# Side-chain swaps in a minibinder against a decarboxylase

The target was 2-oxo-4-hydroxy-4-carboxy-5-ureidoimidazoline decarboxylase from the Terrabacteria group, or possibly one domain of it.

Target sequence: MPPTLEELFEGSTPLARRLAREGPYSSQHALIDRARVLVDALTEEEKIATLNAHPRIGEDPHRMSVRSRAEQGQEDALPELARLNAEYEDRFGFRFVVFVNRRPKSEIAAVLRQRLNRTRAEELEAGLRAIVDIAEDRSRG

Starting binder sequence: RDRDRDRDRDRLYEEALLNLWPFQFWLLNGEPPDEEAFLRFKRRYGEVMRDNEVYQEYLALFQ

Backbone model:
Amino acid sequence: MPPTLEELFEGSTPLARRLAREGPYSSQHALIDRARVLVDALTEEEKIATLNAHPRIGEDPHRMSVRSRAEQGQEDALPELARLNAEYEDRFGFRFVVFVNRRPKSEIAAVLRQRLNRTRAEELEAGLRAIVDIAEDRSRG
Amino acid sequence: RDRDRDRDRDRLYEEALLNLWPFQFWLLNGEPPDEEAFLRFKRRYGEVMRDNEVYQEYLALFQ
């Protein structure tokens, strides 16, 4: 069963609502292409709300959507991830979002540590790009 | 009082739009209609979606 926009984008986020209002779309590709354009048009407040809808890496499985649980897999959370997520959010003011793409949590922790050294603007852009990459992956599968 | 009804109807329409993509996806890909999923959608959103083209196109598959 194909996902709803809420399932693609983790709820009734500002991005999902704009996409819904702009429909219909001529293809799955057109939907994703439009999402990539729209992330740049969101206000900072809308961008943050869109990011914060996604669960943290290592989040309690009972707090995640079915699709988020599948993407993170059954690997146990690393204690380090809770500290790194907290540090990231304290530094930037929004959640760390990455397209996991079947990578182990130890590798994701290394990515998170490196991204703590980047600018807030870079991270806002990287997180939103990841949200659309996740939606694209969900739409294929 | 009529404002409250209009606001609730507008909210339901926006909710319908968020849930419309699977039916549009099925139409675009020529996949078999999922009547059970559509009937659930129609029960909840059918009144607010009466003039929506994707909704009407999908509805026509069952007539």
């Amino acid at each position: 069963m194909p996902p709803t926009l809420e399932e693609l984008f983790e709820g009734s986020t500002p991005l999902a609502r704009r996409l819904a209002r702009e429909g219909p779309y001529s293809s799955q590709h057109a939907l994703i292409d439009r999402a990539r354009v729209l992330v740049d048009a969101l206000t900072e407040e809308e961008k943050i709300a869109t990011l914060n809808a996604h669960p943290r890496i290592g989040e309690d499985p009972h707090r995640m959507s079915v699709r988020s649980r599948a993407e993170q897999g059954q690997e146990d959370a690393l204690p380090e991830l809770a500290r790194l997520n907290a540090e990231y959010e304290d530094r930037f003011g929004f959640r760390f979002v990455v397209f996991v793409n079947r990578r182990p949590k130890s590798e994701i922790a290394a990515v998170l540590r490196q991204r703590l050294n980047r600018t807030r603007a870079e991270e806002l852009e990287a997180g939103l790009r990841a949200i659309v990459d996740i939606a694209e992956d969900r739409s294929r599968g | 009082r009529d404002r409250d009804r209009d606001r609730d109807r507008d909210r339901l329409y926006e909710e319908a739009l968020l849930n419309l993509w699977p039916f549009q996806f099925w139409l675009l890909n020529g996949e078999p209609p999922d009547e059970e999923a559509f009937l659930r959608f129609k029960r909840r959103y059918g009144e607010v979606m009466r003039d929506n083209e994707v909704y009407q196109e999908y509805l026509a598959l069952f007539q």

All structures and binding effects described here came from computer prediction, not from measurements at the bench.

## Mutant 1: N19->Q + L28->I

The swaps N19->Q + L28->I, both in the binder's first helix, improved predicted binding over the starting design. Binder N19 had rested against target T4. Glutamine, longer by a methylene group, kept that contact and added a hydrogen bond to target E6, while isoleucine at 28 touched target S26 as leucine had. The new bond was a plausible source of the gain, but neither swap was tested alone. This mutant became the running best.

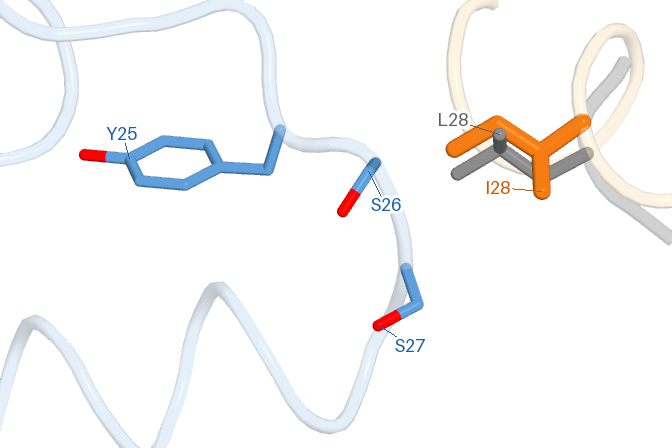
L28->I beside target Y25, S26 and S27, with the old side chain in gray, the new one in orange and the target's residues in blue. The close-ups each come from a single predicted structure, whose polar contacts are dashed; the text counts only contacts that most of the models share.

## Mutant 2: Q24->Y

Q24->Y was predicted to be highly damaging. In the first helix, binder Q24 had lain against target P24 and Y25 and formed a hydrogen bond with the Y25 backbone. Tyrosine retained only the P24 contact, and binder W21 lost touch with target L31. The rigid ring probably could not put a polar group where the amide had been, and new contacts by binder L18 and F25 did not compensate. The swap was discarded.

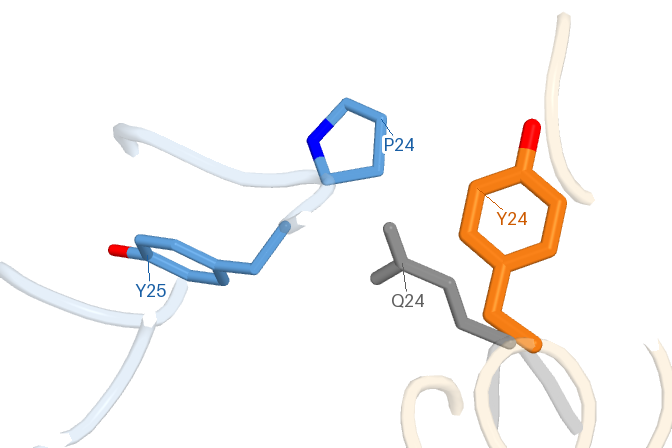
Q24->Y with target P24 and Y25.

## Mutant 3: E14->I + W21->Q

Predicted affinity was lower with E14->I + W21->Q, both in the first helix. Binder E14 had formed a salt bridge with target R21, whereas uncharged isoleucine merely leaned on R17 and R21. Binder W21 had covered target L5, Q28 and L31; glutamine kept L31 but turned to P24 and Y25. It bonded to the Y25 backbone, while binder Q24 lost its own bond there. Losing either the charge pair or the broad aromatic surface could have explained the decline, and neither swap was kept.

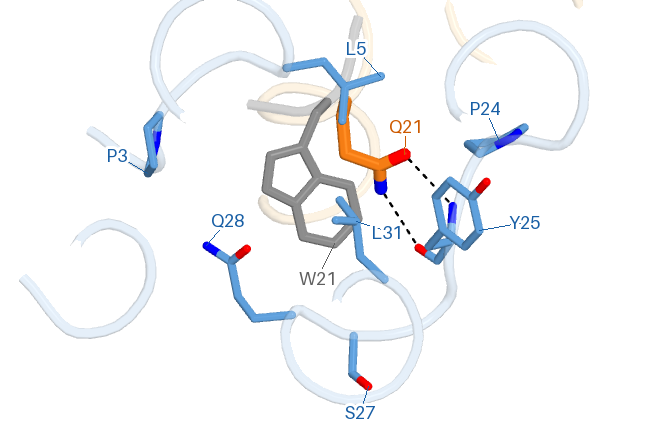
W21->Q amid target P3, L5, P24, Y25, S27, Q28 and L31.

## Mutant 4: Q24->N

With Q24->N, the binder was more likely to bind, by the model. Asparagine gave up glutamine's close packing against target Y25 but preserved the hydrogen bond to its backbone and the contact with target P24. Binder I28 also reached target S27. The shorter amide may have made the same bond with less flexibility to lose, or let the helix sit more snugly. The running best now carried N24 along with Q19 and I28.

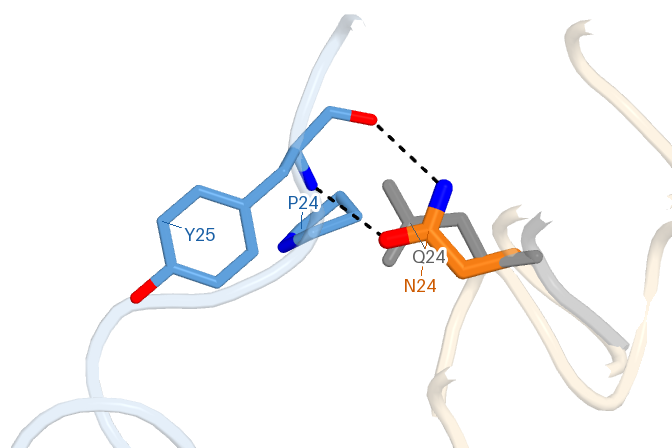
Q24->N next to target P24 and Y25.

## Mutant 5: N24->E + I28->F

N24->E + I28->F greatly reduced predicted binding. Glutamate still touched target P24 and bonded to the Y25 backbone. Phenylalanine at binder position 28 traded target S27 for P24 and Y25 while keeping S26. The contacts alone did not explain so large a fall, although a partly buried negative charge or a crowding ring might have been responsible. The pair was dropped.

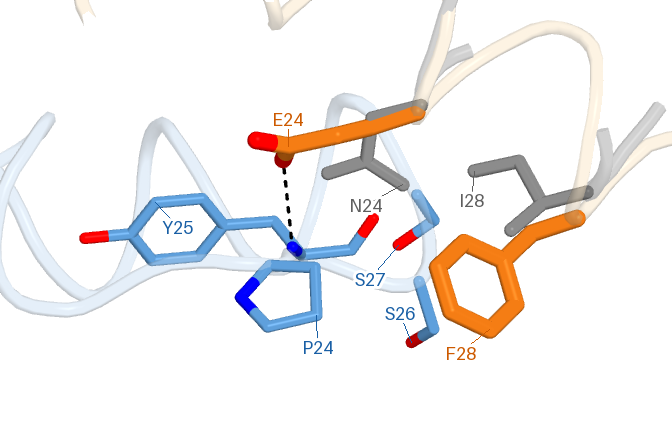
N24->E + I28->F with target P24, Y25, S26 and S27.

## Mutant 6: L18->E

L18->E was predicted to be very harmful, and the model could no longer place the binder reliably. In the first helix, binder L18 had nestled among target E6, S12, A16 and A20, with its backbone hydrogen-bonded to that of target L5. Glutamate would have brought a charge next to the nonpolar alanines and the like-charged E6, both probably unfavorable. Leucine stayed.

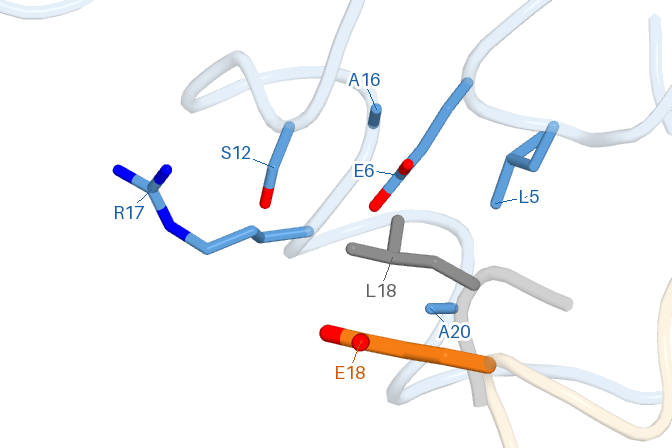
L18->E among target L5, E6, S12, A16, R17 and A20.

## Mutant 7: W21->H + P22->W

Predicted affinity was much lower after W21->H + P22->W, and no dependable complex emerged. In the running best, binder W21 touched target L5, Y25, Q28 and L31, and its first-helix neighbor P22 fitted against target M1 through T4. Histidine offered a smaller, more polar ring, while tryptophan put great bulk in place of a compact proline. Either could have spoiled the fit, and both were rejected.

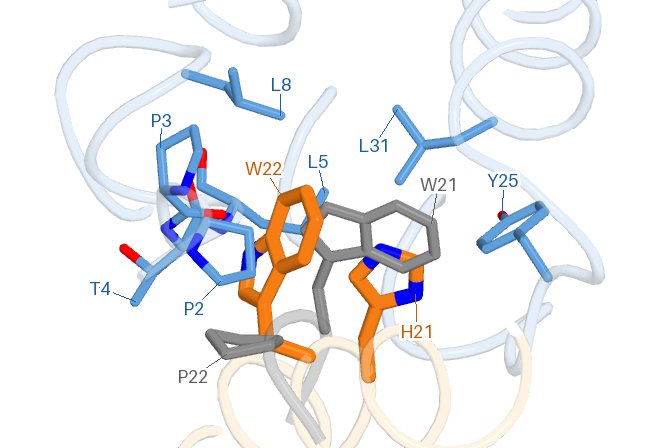
W21->H + P22->W near target P2, P3, T4, L5, L8, Y25 and L31.

## Mutant 8: N24->F

N24->F made the binder far less likely to bind, by the model, leaving its position on the target uncertain. A phenylalanine side chain could not reproduce asparagine's hydrogen bond to the backbone of target Y25. Together with the tyrosine result, this suggested that the spot beside target P24 suited a small polar group better than an aromatic ring. The running best was unchanged.

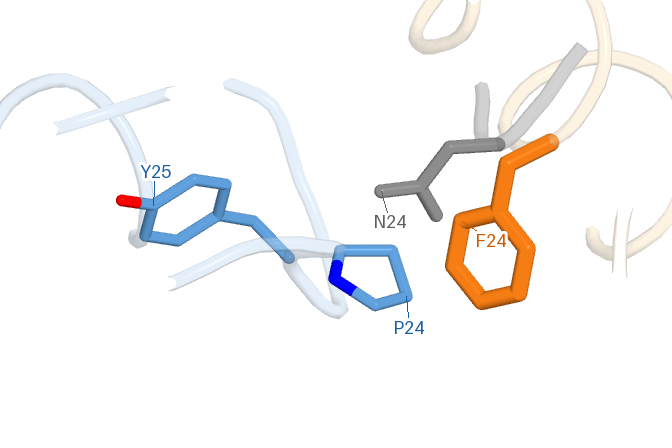
N24->F alongside target P24 and Y25.

## Mutant 9: L18->P + N24->G

The combination L18->P + N24->G was predicted to be severely damaging and gave no trustworthy binding arrangement. Proline lacks a backbone NH and tends to distort helices, so it could have disturbed both the bond to target L5 and the packing around A16 and A20. Glycine removed the side chain that had bonded to target Y25. Their effects could not be separated, and neither was retained.

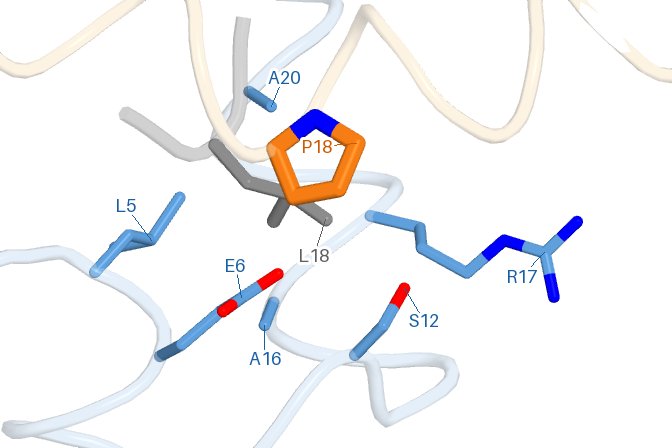
L18->P with target L5, E6, S12, A16, R17 and A20.

## Mutant 10: P22->F + I28->L

Predicted binding was sharply reduced by P22->F + I28->L, with no convincing placement of the binder. Binder P22 had met the target's first residues, and binder I28 had touched target S26 and S27. Leucine at 28 had been compatible with a complex in the starting design, so suspicion fell on the bulky ring at 22, though no mutant isolated it. The pair was set aside.

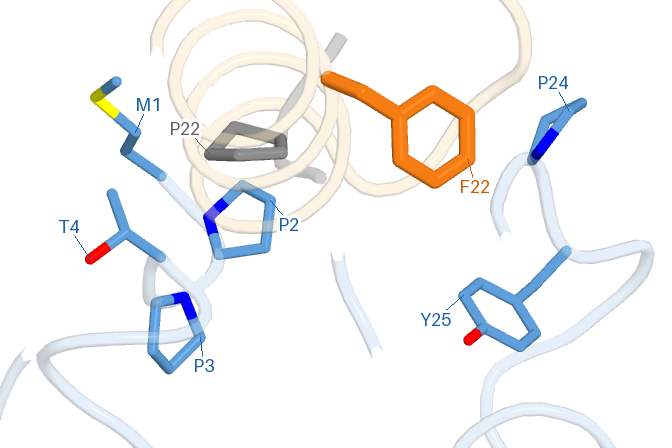
P22->F, laid onto the earlier design's pose, with target M1, P2, P3, T4, P24 and Y25.

## Mutant 11: F25->W + I28->A

F25->W + I28->A lowered predicted affinity. Tryptophan at position 25 of the first helix met target P2 and Q28 just as phenylalanine had, so its extra size won no new partners. Alanine at 28 kept target S26 but no longer reached S27. That thinner packing may have contributed, though a poorer fit of the larger ring was also possible. The running best kept F25 and I28.

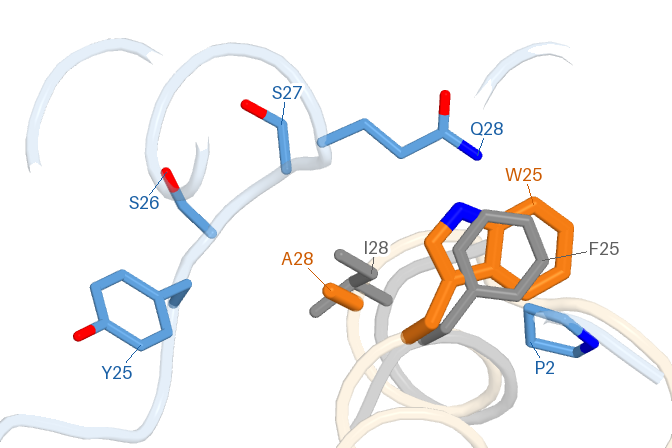
F25->W + I28->A beside target P2, Y25, S26, S27 and Q28.

## Mutant 12: L17->R + L18->F

The model rated L17->R + L18->F as strongly harmful and could not settle on a complex. Binder L17 and L18, neighbors in the first helix, had both leaned on target A20. Arginine would have placed a positive charge near target R17 and R21, and phenylalanine may have been too wide for the space around A16 and A20. Both leucines were kept.

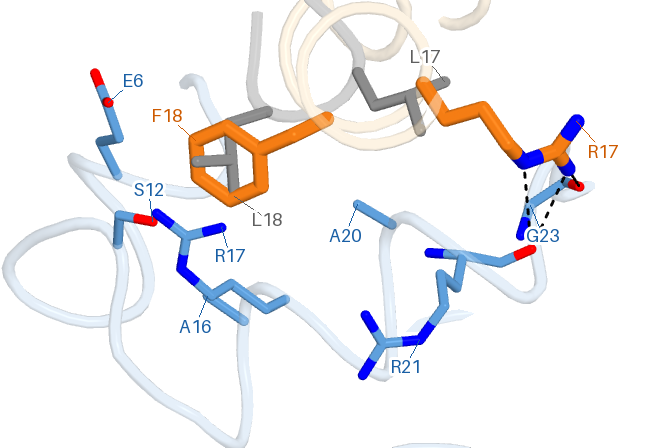
L17->R + L18->F near target E6, S12, A16, R17, A20, R21 and G23.

## Mutant 13: L18->I + P22->K

With L18->I + P22->K, predicted affinity was far lower and the binding geometry unresolved. Isoleucine preserved the greasy character of binder L18 but changed the shape presented to target A16 and A20. Lysine put a flexible, charged chain where binder P22 had met target M1 through T4. This mutant alone could not show which mattered, and it was abandoned.

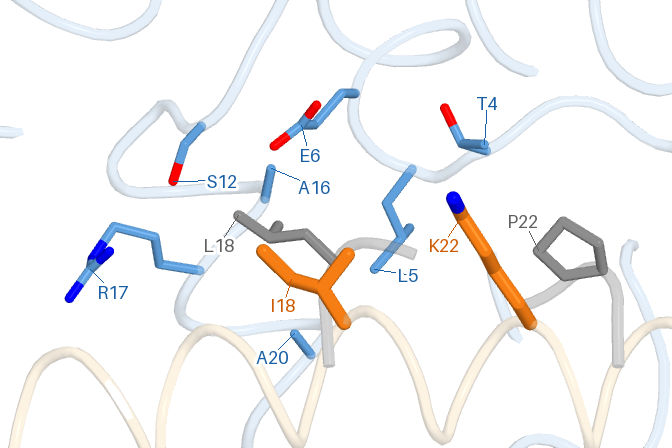
L18->I + P22->K with target T4, L5, E6, S12, A16, R17 and A20.

## Mutant 14: N24->V

N24->V reduced predicted binding by a wide margin. Valine still touched target P24 but could not supply the hydrogen bond to the Y25 backbone. Binder Q19 also left target T4, while binder W21 picked up target S27. Because valine is close to asparagine in size, the result suggested that compactness was not enough without a suitable polar group. Asparagine remained.

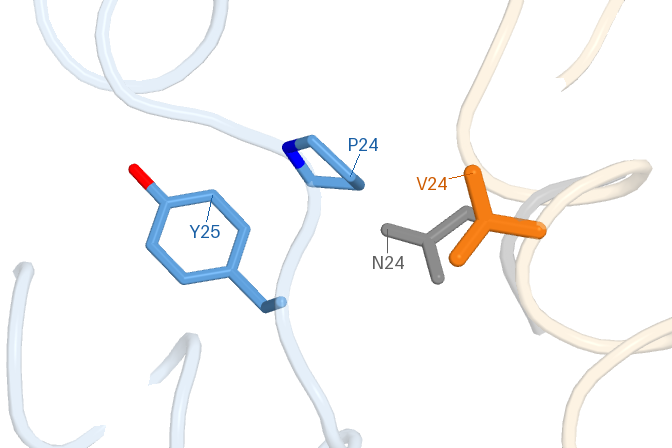
N24->V next to target P24 and Y25.

## Mutant 15: D34->H + E53->P

D34->H + E53->P was predicted to be advantageous. Binder position 34 lay in a loop and position 53 in the third helix, and neither made lasting contact with the target before or after, so contacts did not explain the gain. Removing negative charges might have helped, or proline might have adjusted the helix beside binder V54, which had touched target P24 in the starting design. Both swaps joined the running best.

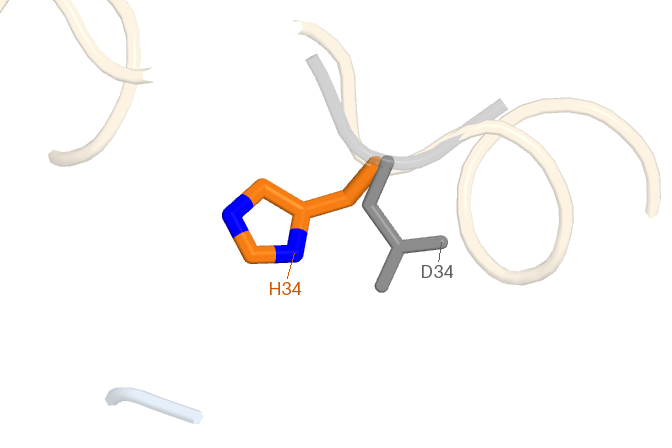
D34->H, with no target residue close enough to be drawn.

## Mutant 16: N52->H

Predicted binding was essentially unchanged by N52->H. Neither asparagine nor histidine at this binder loop position engaged the target consistently, which probably explained the tolerance. Binder F25 lost its contact with target Q28 at no evident cost. Offering no advantage, the swap was not carried forward.

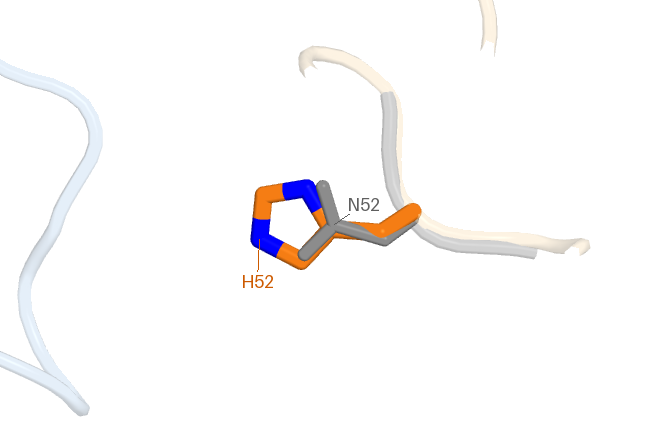
N52->H, with no target residue near enough to show.

## Mutant 17: L18->I

On its own, L18->I made binding much less likely, by the model, which found no credible docked structure. Isoleucine has the same atoms as leucine but branches closer to the backbone. That shape may have fitted poorly among target E6, S12, A16 and A20, or hindered the backbone bond to L5. This swap could therefore have accounted for mutant 13, leaving the effect of P22->K unknown. Leucine was retained.

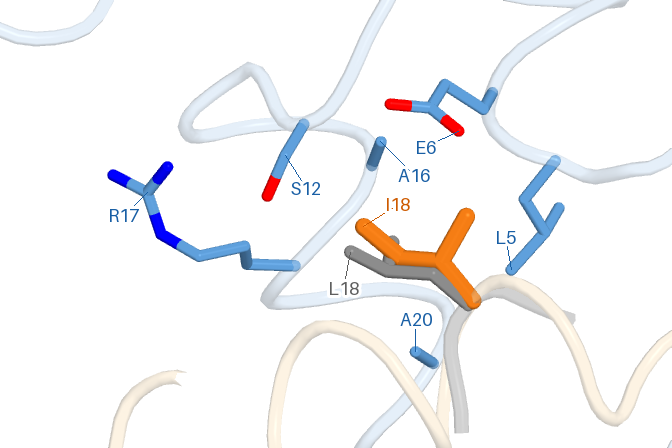
L18->I amid target L5, E6, S12, A16, R17 and A20.

## Mutant 18: E14->M + L20->V

E14->M + L20->V, both in the first helix, was predicted to be harmful. Methionine lay against target R17 and R21 but could not form glutamate's salt bridge with R21. Binder position 20 had no persistent target contact with either side chain. Elsewhere, binder W21 shifted from target Q28 and L31 toward G23 and P24, and binder I28 lost target S27. The missing charge pair echoed mutant 3, but valine, a poorer helix former than leucine, might also have contributed. Neither swap was adopted.

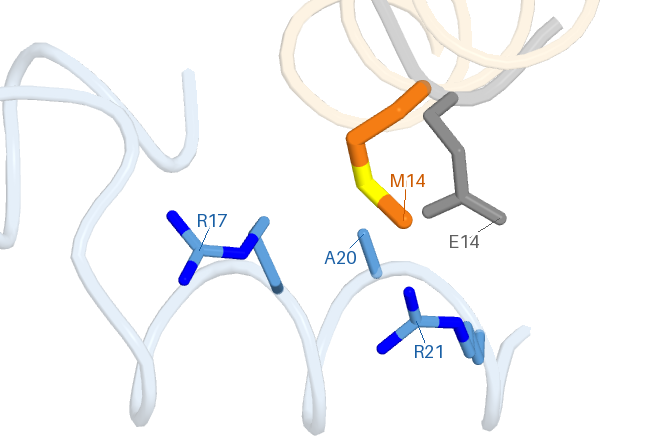
E14->M beside target R17, A20 and R21.

## The resulting design

The best design overall was mutant 15, carrying N19->Q + Q24->N + L28->I + D34->H + E53->P. Its predicted binding was greatly improved over the start, and the model was confident in its interface.

Final binder sequence: RDRDRDRDRDRLYEEALLQLWPFNFWLINGEPPHEEAFLRFKRRYGEVMRDNPVYQEYLALFQ

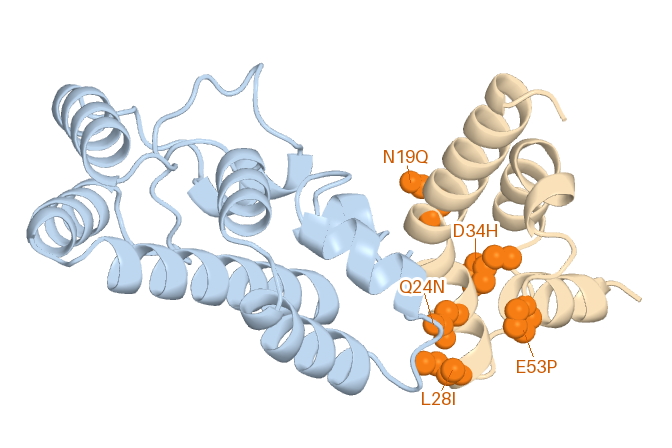
The whole final complex, with the target in pale blue, the binder in pale orange and the side chains that differ from the start as orange spheres.

## What this target wants from a binder

The predictions favored an interface carried by the binder's first helix, with the clearest preferences at positions 18 and 24. At 18 they favored leucine, fitted among target E6, S12, A16 and A20 with a backbone bond to L5; even isoleucine was very damaging in the model. At 24 they favored an amide bonded to the backbone of target Y25, with asparagine ahead of glutamine and aromatic rings or valine far behind.

The other preferences were less certain because they came from paired swaps. The model favored glutamate at 14 opposite target R21, leucine at 17 against A20, and glutamine at 19 reaching E6. It also favored tryptophan at 21 over target L5, Q28 and L31, compact proline at 22 against P2 and T4, phenylalanine at 25 beside P2, and isoleucine at 28 near S27. Binder W26 and V54 added contacts but were never varied, and H34 with P53 gave a predicted benefit without steady contact.

Overall, the predictions favored keeping the close nonpolar fit and refining the polar contacts around it. They weighed against extra bulk at 22, 24 or 28, charge at 17 or 18, and giving up the salt bridge from position 14.